# Nanobody variants against a Streptomyces DUF952 domain-containing protein

Target sequence: MPEPTPTPDPSLTPTPDPTTPILHLTERVLWDEARARGVYEMSTRGRTLQEEGFVHCSTAAQLPATAATFYADLDDLVVLVIDPALLGVPVRYEAARPGGEEFPHVYGPIPVAAVVEARAWPQA

Starting nanobody, numbered sequentially: QLQLVESGGGLVQAGGSMRLSCAASRNTFVLLMGWHRQAPGKQRELVAKIIDRSTSYADSVKGRFTISRDNTKNTVYLQMNSLKVEDTAVYYCAASYYDVPADYWGQGTQVTVSS

Predicted starting complex, target first:
């Protein structure tokens, strides 16, 4: 006797792979201050986590456009490579407007321990 | 949806000054705001942008134009001094949300500099 095939759950959406790194472009001085404190609490230039409600982050494919848009006038930048499994706070992939490109947003402080690499931008 | 409202354009003699304003809709803080311009038969070009307190300018306007911002009102200004005929263009306010390139534009305001 054939058993009925389960119907696919239409509510399933892709869940972010917890091992896929999330990138955050920042100024070296802000990263150095965060390392001294144990936690990173900034977002994109001039804005804090408290002001924004989350840290704006990027995938690797998104990072060059973010740098060109928001950081072209600054030197001495670093990319924080973040392991989302070490964050302890929610990560949401969200767009600025409906139907737009989704970016990873980290809803809380980023522990320095979650940053598995900090490398220069652009890479030499 | 973000809306940008420009004002302040018009006719001015060479050597003169003009101030443009652009207000973004309330309830939305916009991190990056700026001005672009398009002269007849030319491509639109960036004139000035401001993010936080950091400003940058096209080489052709450095020392003559100043961008500034009233953070409490999401309003950006362009003070244009020592105007030249080649500054004649439609000037557009532009804004970017935090993650994407500039993707919101005003309707544009004509600036005409007569000799």
């Amino acid at each position: 006797m054939p058993e009925p095939t389960p119907t696919p759950d239409p509510s399933l959406t892709p869940t972010p792979d917890p091992t896929t790194p999330i990138l955050h472009l920042t100024e070296r001085v802000l990263w150095d201050e965060a390392r001294a404190r144990g936690v990173y609490e900034m977002s994109t230039r001039g804005r804090t986590l408290q002001e924004e409600g989350f840290v704006h982050c990027s995938t690797a494919a998104q990072l060059p456009a973010t740098a060109a848009t928001f950081y072209a006038d600054l030197d001495d930048l670093v990319v924080l490579v973040i392991d989302p499994a070490l964050l302890g706070v929610p990560v949401r992939y969200e767009a600025a407007r409906p139907g737009g490109e989704e970016f990873p947003h980290v809803y809380g402080p980023i522990p320095v321990a979650a940053v598995v690499e900090a490398r220069a931008w652009p890479q030499a | 949806q973000l809306q940008l409202v420009e004002s302040g354009g018009g006719l001015v003699q060479a050597g003169g000054s003009m101030r443009l304003s652009c207000a973004a809709s309330r309830n939305t803080f916009v991190l990056l705001m700026g001005w672009h311009r398009q002269a007849p038969g030319k491509q639109r070009e960036l004139v000035a942008k401001i993010i936080d307190r950091s400003t940058s300018y096209a080489d052709s306007v450095k020392g003559r134009f100043t961008i500034s911002r009233d953070n409490t009102k999401n309003t950006v200004y362009l003070q244009m001094n020592s105007l030249k005929v080649e500054d004649t263009a439609v000037y557009y306010c532009a804004a970017s949300y935090y993650d994407v390139p500039a993707d919101y534009w005003g309707q544009g305001t004509q600036v005409t500099v007569s000799s």

All structures and binding outcomes here are computed predictions, not measurements.

## 1. L32Y, Y98N and D99N

Are L32Y, Y98N and D99N tolerated together without loss of predicted affinity?

Result: No, predicted affinity drops. In the starting binder, Leu32 in CDR1 rests against target Phe70. In CDR3, Tyr98 hydrogen-bonds to target Glu52, and Asp99 to target His56 and His105. The variant has no reliable modelled placement, and no single mutation can be blamed.

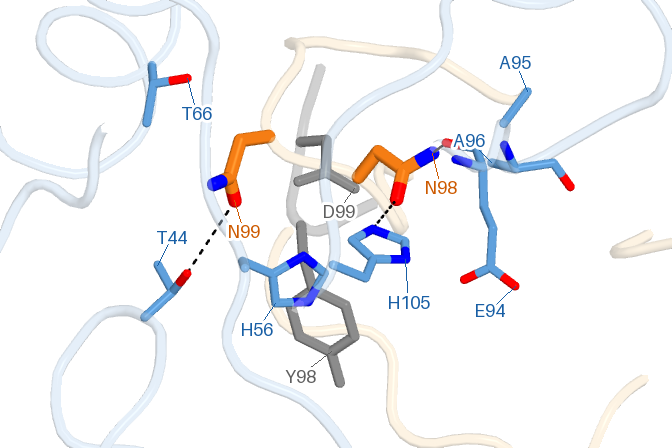
D99N and Y98N near target Thr44, His56 and His105, with old side chains gray, new ones orange and target residues blue. Each close-up shows one of several predicted models, with close polar atoms joined by dashes; the discussion ignores those that don't recur across predictions.

## 2. D52T

Would the D52T variant be a stronger or a weaker candidate for binding?

Result: Weaker, the prediction suggests. Binder Asp52 in CDR2 lies against Gly46 in a target loop. Threonine removes the charge and branches near the backbone, either of which might matter, but its position is too uncertain to tell.

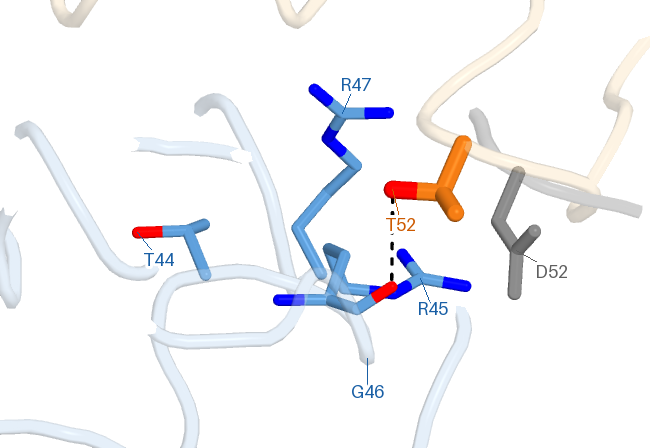
D52T beside target Arg45, Gly46 and Arg47.

## 3. Y98F

True or false: with Y98F, predicted binding falls below that of the working design, still the starting sequence.

Result: False; it is predicted to bind about as well. Removing the hydroxyl costs the hydrogen bond to target Glu52, but the ring still meets target His56 and now Thr44. Packing may therefore matter more here than that bond. The working design keeps Tyr98.

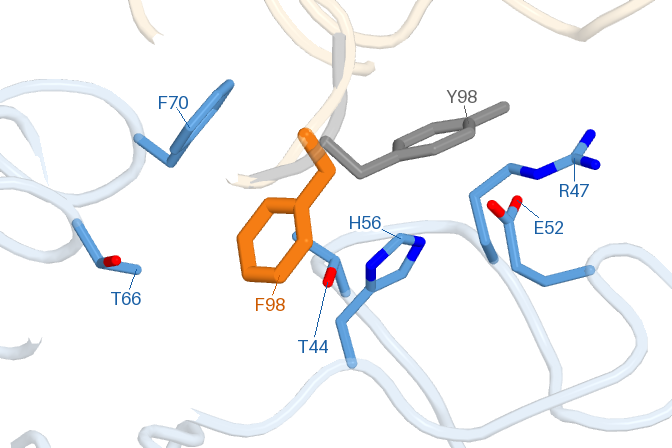
Y98F among target Thr44, Glu52 and His56.

## 4. L32D

Would L32D be a step backward for this binder?

Result: Yes, predicted binding worsens. Leucine gives Phe70, on a target helix, a nonpolar neighbor. The aspartate variant cannot be placed with confidence, perhaps because a charge is costly to bury against that ring.

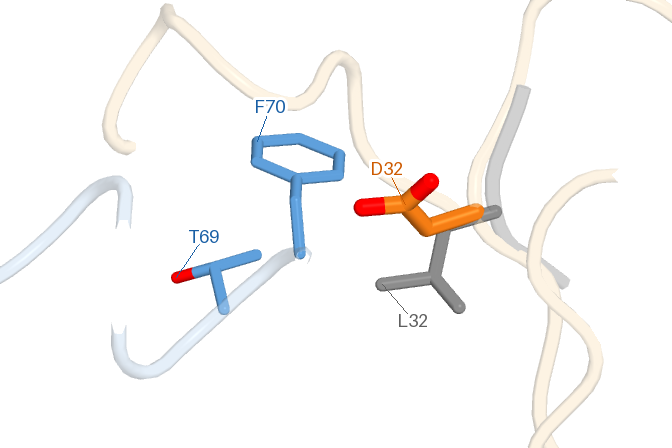
L32D, overlaid on the working design's pose, near target Thr69 and Phe70.

## 5. D99V

Is D99V tolerated without loss of predicted affinity?

Result: No, computed affinity falls. Valine's side chain cannot replace the hydrogen bonds from binder Asp99 to target His56 and His105. That is a likely cause, although no dependable complex emerges to confirm it.

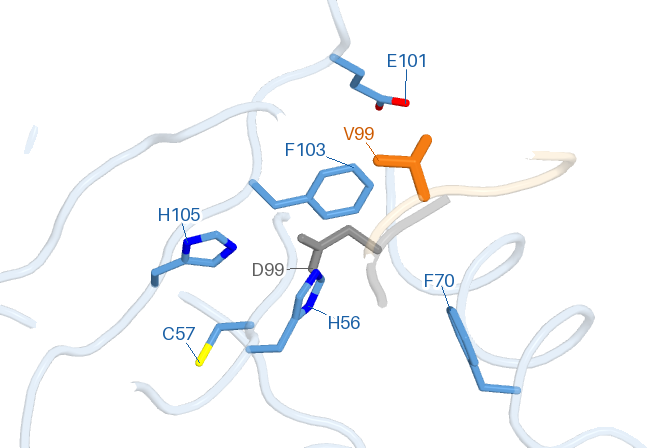
D99V near target His56, Phe103 and His105.

## 6. D103E

Would D103E make a stronger or a weaker candidate?

Result: Stronger, by prediction, and D103E enters the working design. Binder Asp103 in CDR3 only grazes target Arg97, and the longer glutamate holds no consistent contact, so local contacts do not explain the gain. Elsewhere, binder Tyr98 gains packing against target Thr66, Phe70 and Tyr71, while binder Leu31, Asp99 and Val100 lose some packing.

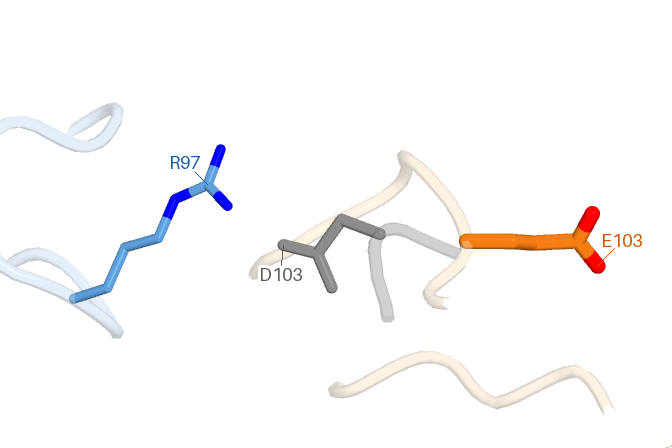
D103E with target Arg97.

## 7. D52G

True or false: with D52G, the binder is expected to bind less well than the working design.

Result: True, and the predicted loss is large. Binder Asp52 now only brushes target Arg45 and Gly46, too little to explain the drop. Glycine may loosen CDR2, but the variant yields no trustworthy structure to check.

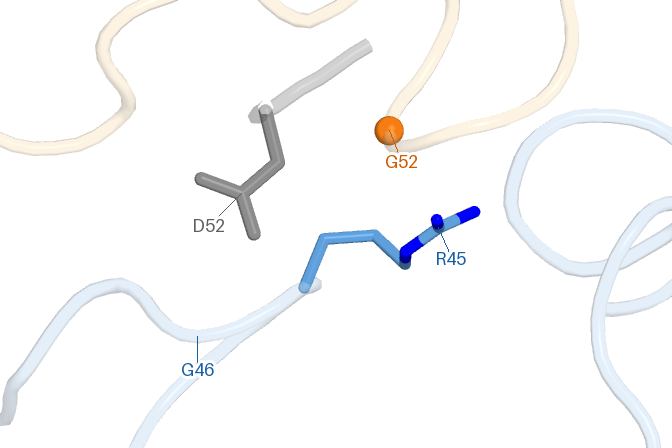
D52G beside target Arg45 and Gly46.

## 8. I51V, S54E and D99Q

Would combining I51V, S54E and D99Q be a step backward?

Result: Yes, modelled binding worsens sharply. Binder Ile51 sits against target Arg45 and Phe70, and binder Ser54 hydrogen-bonds to that arginine. The mutations shorten Ile51, put a longer, charged group at position 54 and neutralize the partner of target His56 and His105. Their effects cannot be separated, and the resulting pose is uncertain.

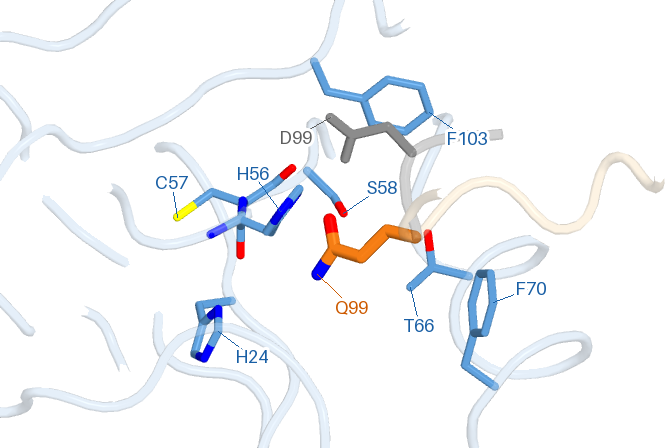
D99Q, overlaid on the working design's pose, near target His56, Phe70 and Phe103.

## 9. V100G

Does the binder tolerate V100G without losing predicted affinity?

Result: No, predicted affinity falls steeply, and no convincing pose remains. Binder Val100 makes only glancing contact with target Ala96, so lost packing is a poor explanation. Glycine's flexibility might instead unsettle CDR3 beside Asp99.

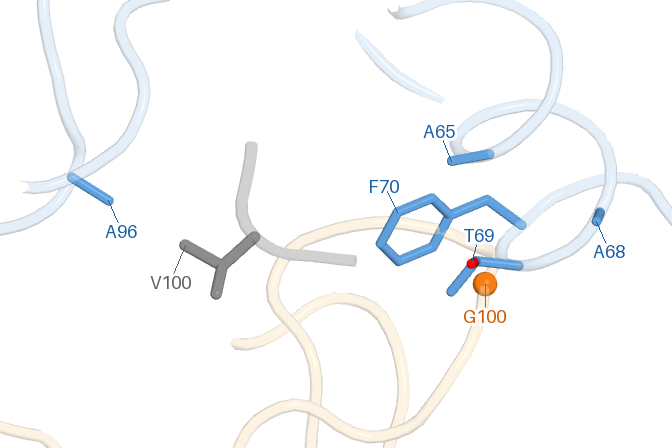
V100G, overlaid on the working design's pose, with target Thr69, Phe70 and Ala96.

## 10. S54D

Is the S54D variant a stronger or a weaker candidate?

Result: Much weaker, according to the prediction. Binder Ser54 hydrogen-bonds to target Arg45. Aspartate could in principle pair with arginine, yet the variant finds no clear binding arrangement. Another negative charge near binder Asp52 or target Asp73 may be unfavorable.

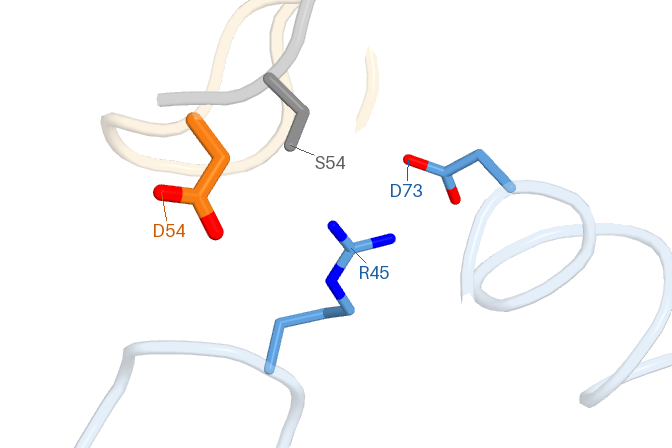
S54D with target Arg45 and Asp73.

## 11. F29Q, L31I and D99M

True or false: with F29Q, L31I and D99M, predicted binding falls short of the working design's.

Result: True, it is predicted to bind far less well. In CDR1, Phe29 leans on target Arg47, and binder Leu31 on target Phe70. Methionine is unlikely to reproduce binder Asp99's hydrogen bonds, which fits the D99V result, but the new contacts are uncertain and any of the mutations could contribute.

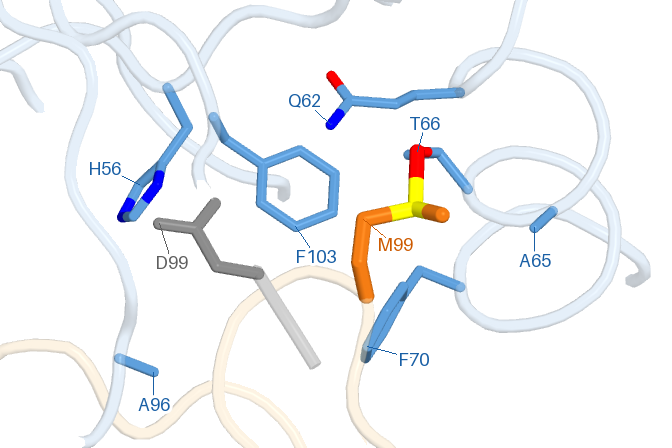
D99M near target His56, Phe70 and Phe103.

## 12. L31W, Y98I and V100D

Would L31W, Y98I and V100D together be a step backward?

Result: No, a predicted step forward, and all three join the working design. The larger Trp31 keeps leucine's contact with target Phe70 and also reaches target Arg45 and Arg47. Binder Ile98 retains target Thr44 and His56 but gives up tyrosine's other contacts, including a hydrogen bond to target Tyr71. Binder Asp100 forms a salt bridge with target Arg97 and touches target Phe103.

The binder also shifts, taking its Phe29 off target Arg47. Broader aromatic packing and charge pairing may both help, but neither is tested alone.

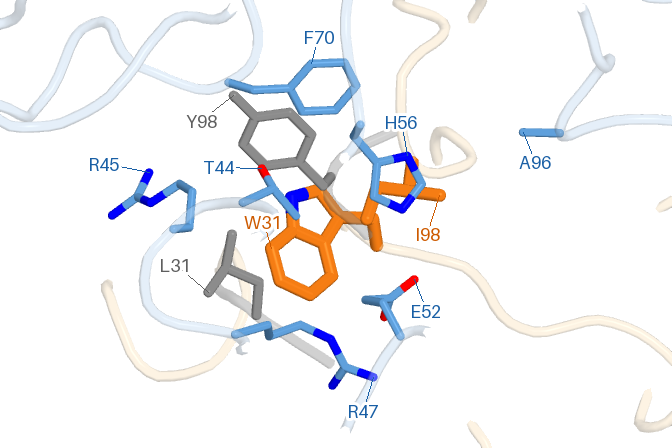
Y98I and L31W among target Thr44, Arg45, Arg47, His56 and Phe70.

## 13. Y97I

Is Y97I tolerated without loss of predicted affinity?

Result: Yes, and predicted affinity even improves, so Y97I is kept. Tyr97 in CDR3 lies against target Ala96 and Arg97, whereas isoleucine merely skims target Phe70. The benefit may be indirect, because the binder repositions. Its Phe29 regains target Arg47, and its Trp31 hydrogen-bonds to the backbone of target Thr44 and meets target Glu52. Some contacts go, including binder Ser54's bond to target Arg45.

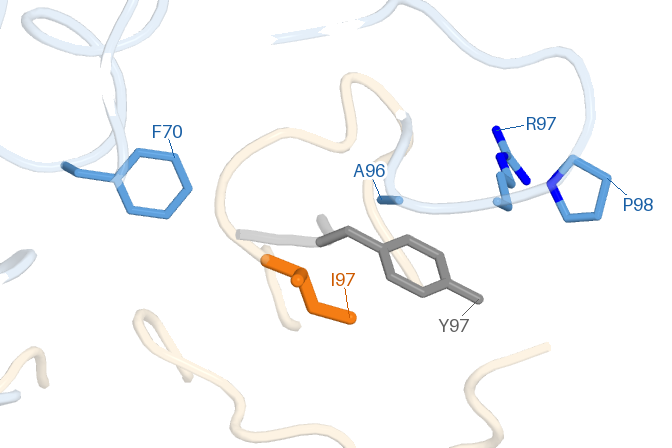
Y97I with target Phe70, Ala96 and Arg97.

## 14. F29D, D52I and I98N

Would a variant with F29D, D52I and I98N be a stronger or a weaker candidate?

Result: Far weaker, as modelled. Binder position 29 trades packing on target Arg47 for a negative charge near target Glu52, a probable repulsion. Binder Ile52 adds contact with target Arg47, and binder Asn98 hydrogen-bonds to target Thr44, but binder Trp31 loses its bond to that threonine's backbone. Each mutation's share of the loss is unknown.

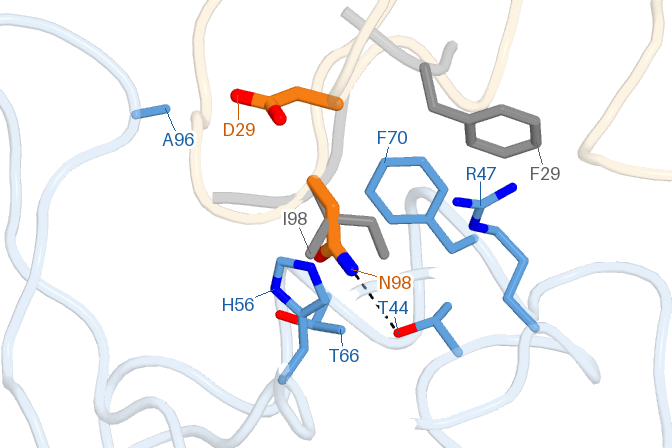
I98N and F29D near target Thr44, Arg47, His56 and Phe70.

## 15. I51Q

True or false: with I51Q, the binder is no longer expected to bind as well as the working design.

Result: True, predicted binding is much poorer. Binder Ile51 nestles against target Arg45 and Phe70, while polar glutamine hardly engages them. Binder Trp31 also loses its hydrogen bond and its packing with target Arg47 and Glu52, suggesting that isoleucine helps seat the wider interface.

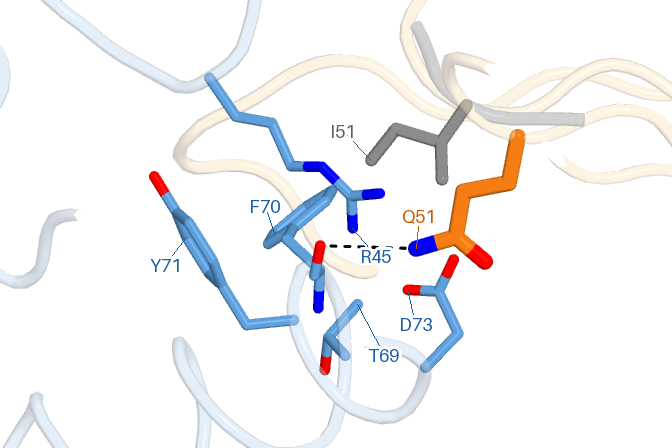
I51Q near target Arg45, Phe70 and Asp73.

## 16. I98Q

Would I98Q be a step backward for this binder?

Result: Yes, computed binding worsens greatly. Binder Ile98 fits against target Thr44, His56 and Phe70. Glutamine keeps the histidine contact and hydrogen-bonds to the threonine, but leaves the phenylalanine, while binder Trp31 loses its own hydrogen bond. The new polar bond apparently cannot repay these losses.

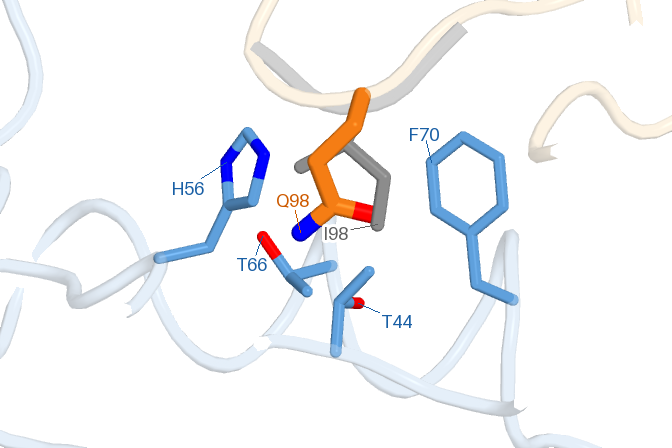
I98Q among target Thr44, His56 and Phe70.

## What does this target want from a binder?

The best design is variant 13, which carries L31W, Y97I, Y98I, V100D and D103E and is predicted to bind far better than the start. Its interface is modelled with moderate confidence.

Final sequence: QLQLVESGGGLVQAGGSMRLSCAASRNTFVWLMGWHRQAPGKQRELVAKIIDRSTSYADSVKGRFTISRDNTKNTVYLQMNSLKVEDTAVYYCAASIIDDPAEYWGQGTQVTVSS

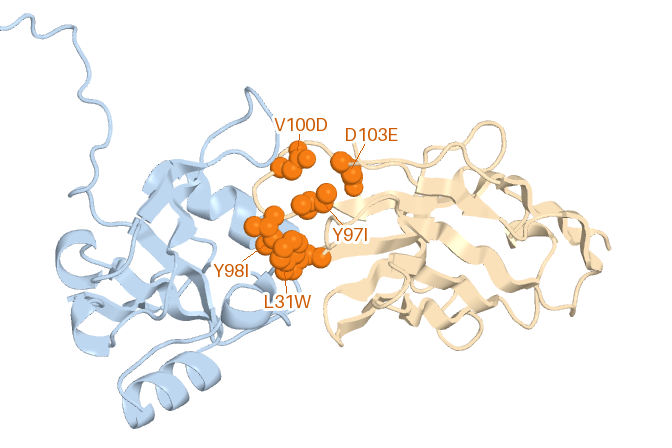
The whole final complex, with the target pale blue, the binder pale orange and side chains that differ from the start as orange spheres.

The predictions favor nonpolar packing around target Phe70, supplied by binder Trp31, Leu32, Ile51 and Ile98. Aromatic side chains at binder positions 29 and 31 appear to suit the target loop from Thr44 to Arg47.

They also favor precisely placed polar groups: binder Asp99 for target His56 and His105, binder Asp100 for target Arg97, and a small, neutral binder Ser54 for target Asp73. The binder's Trp31, Ile98 and Asp100 show their benefit only as a group, while Ile97 and Glu103 each help with little direct contact. Asp52 is best retained, though its contacts do not show why.

In the binder, the predictions argue against glycine at 52 or 100, aspartate at 32 or 54, glutamine at 51 or 98, and replacing Asp99.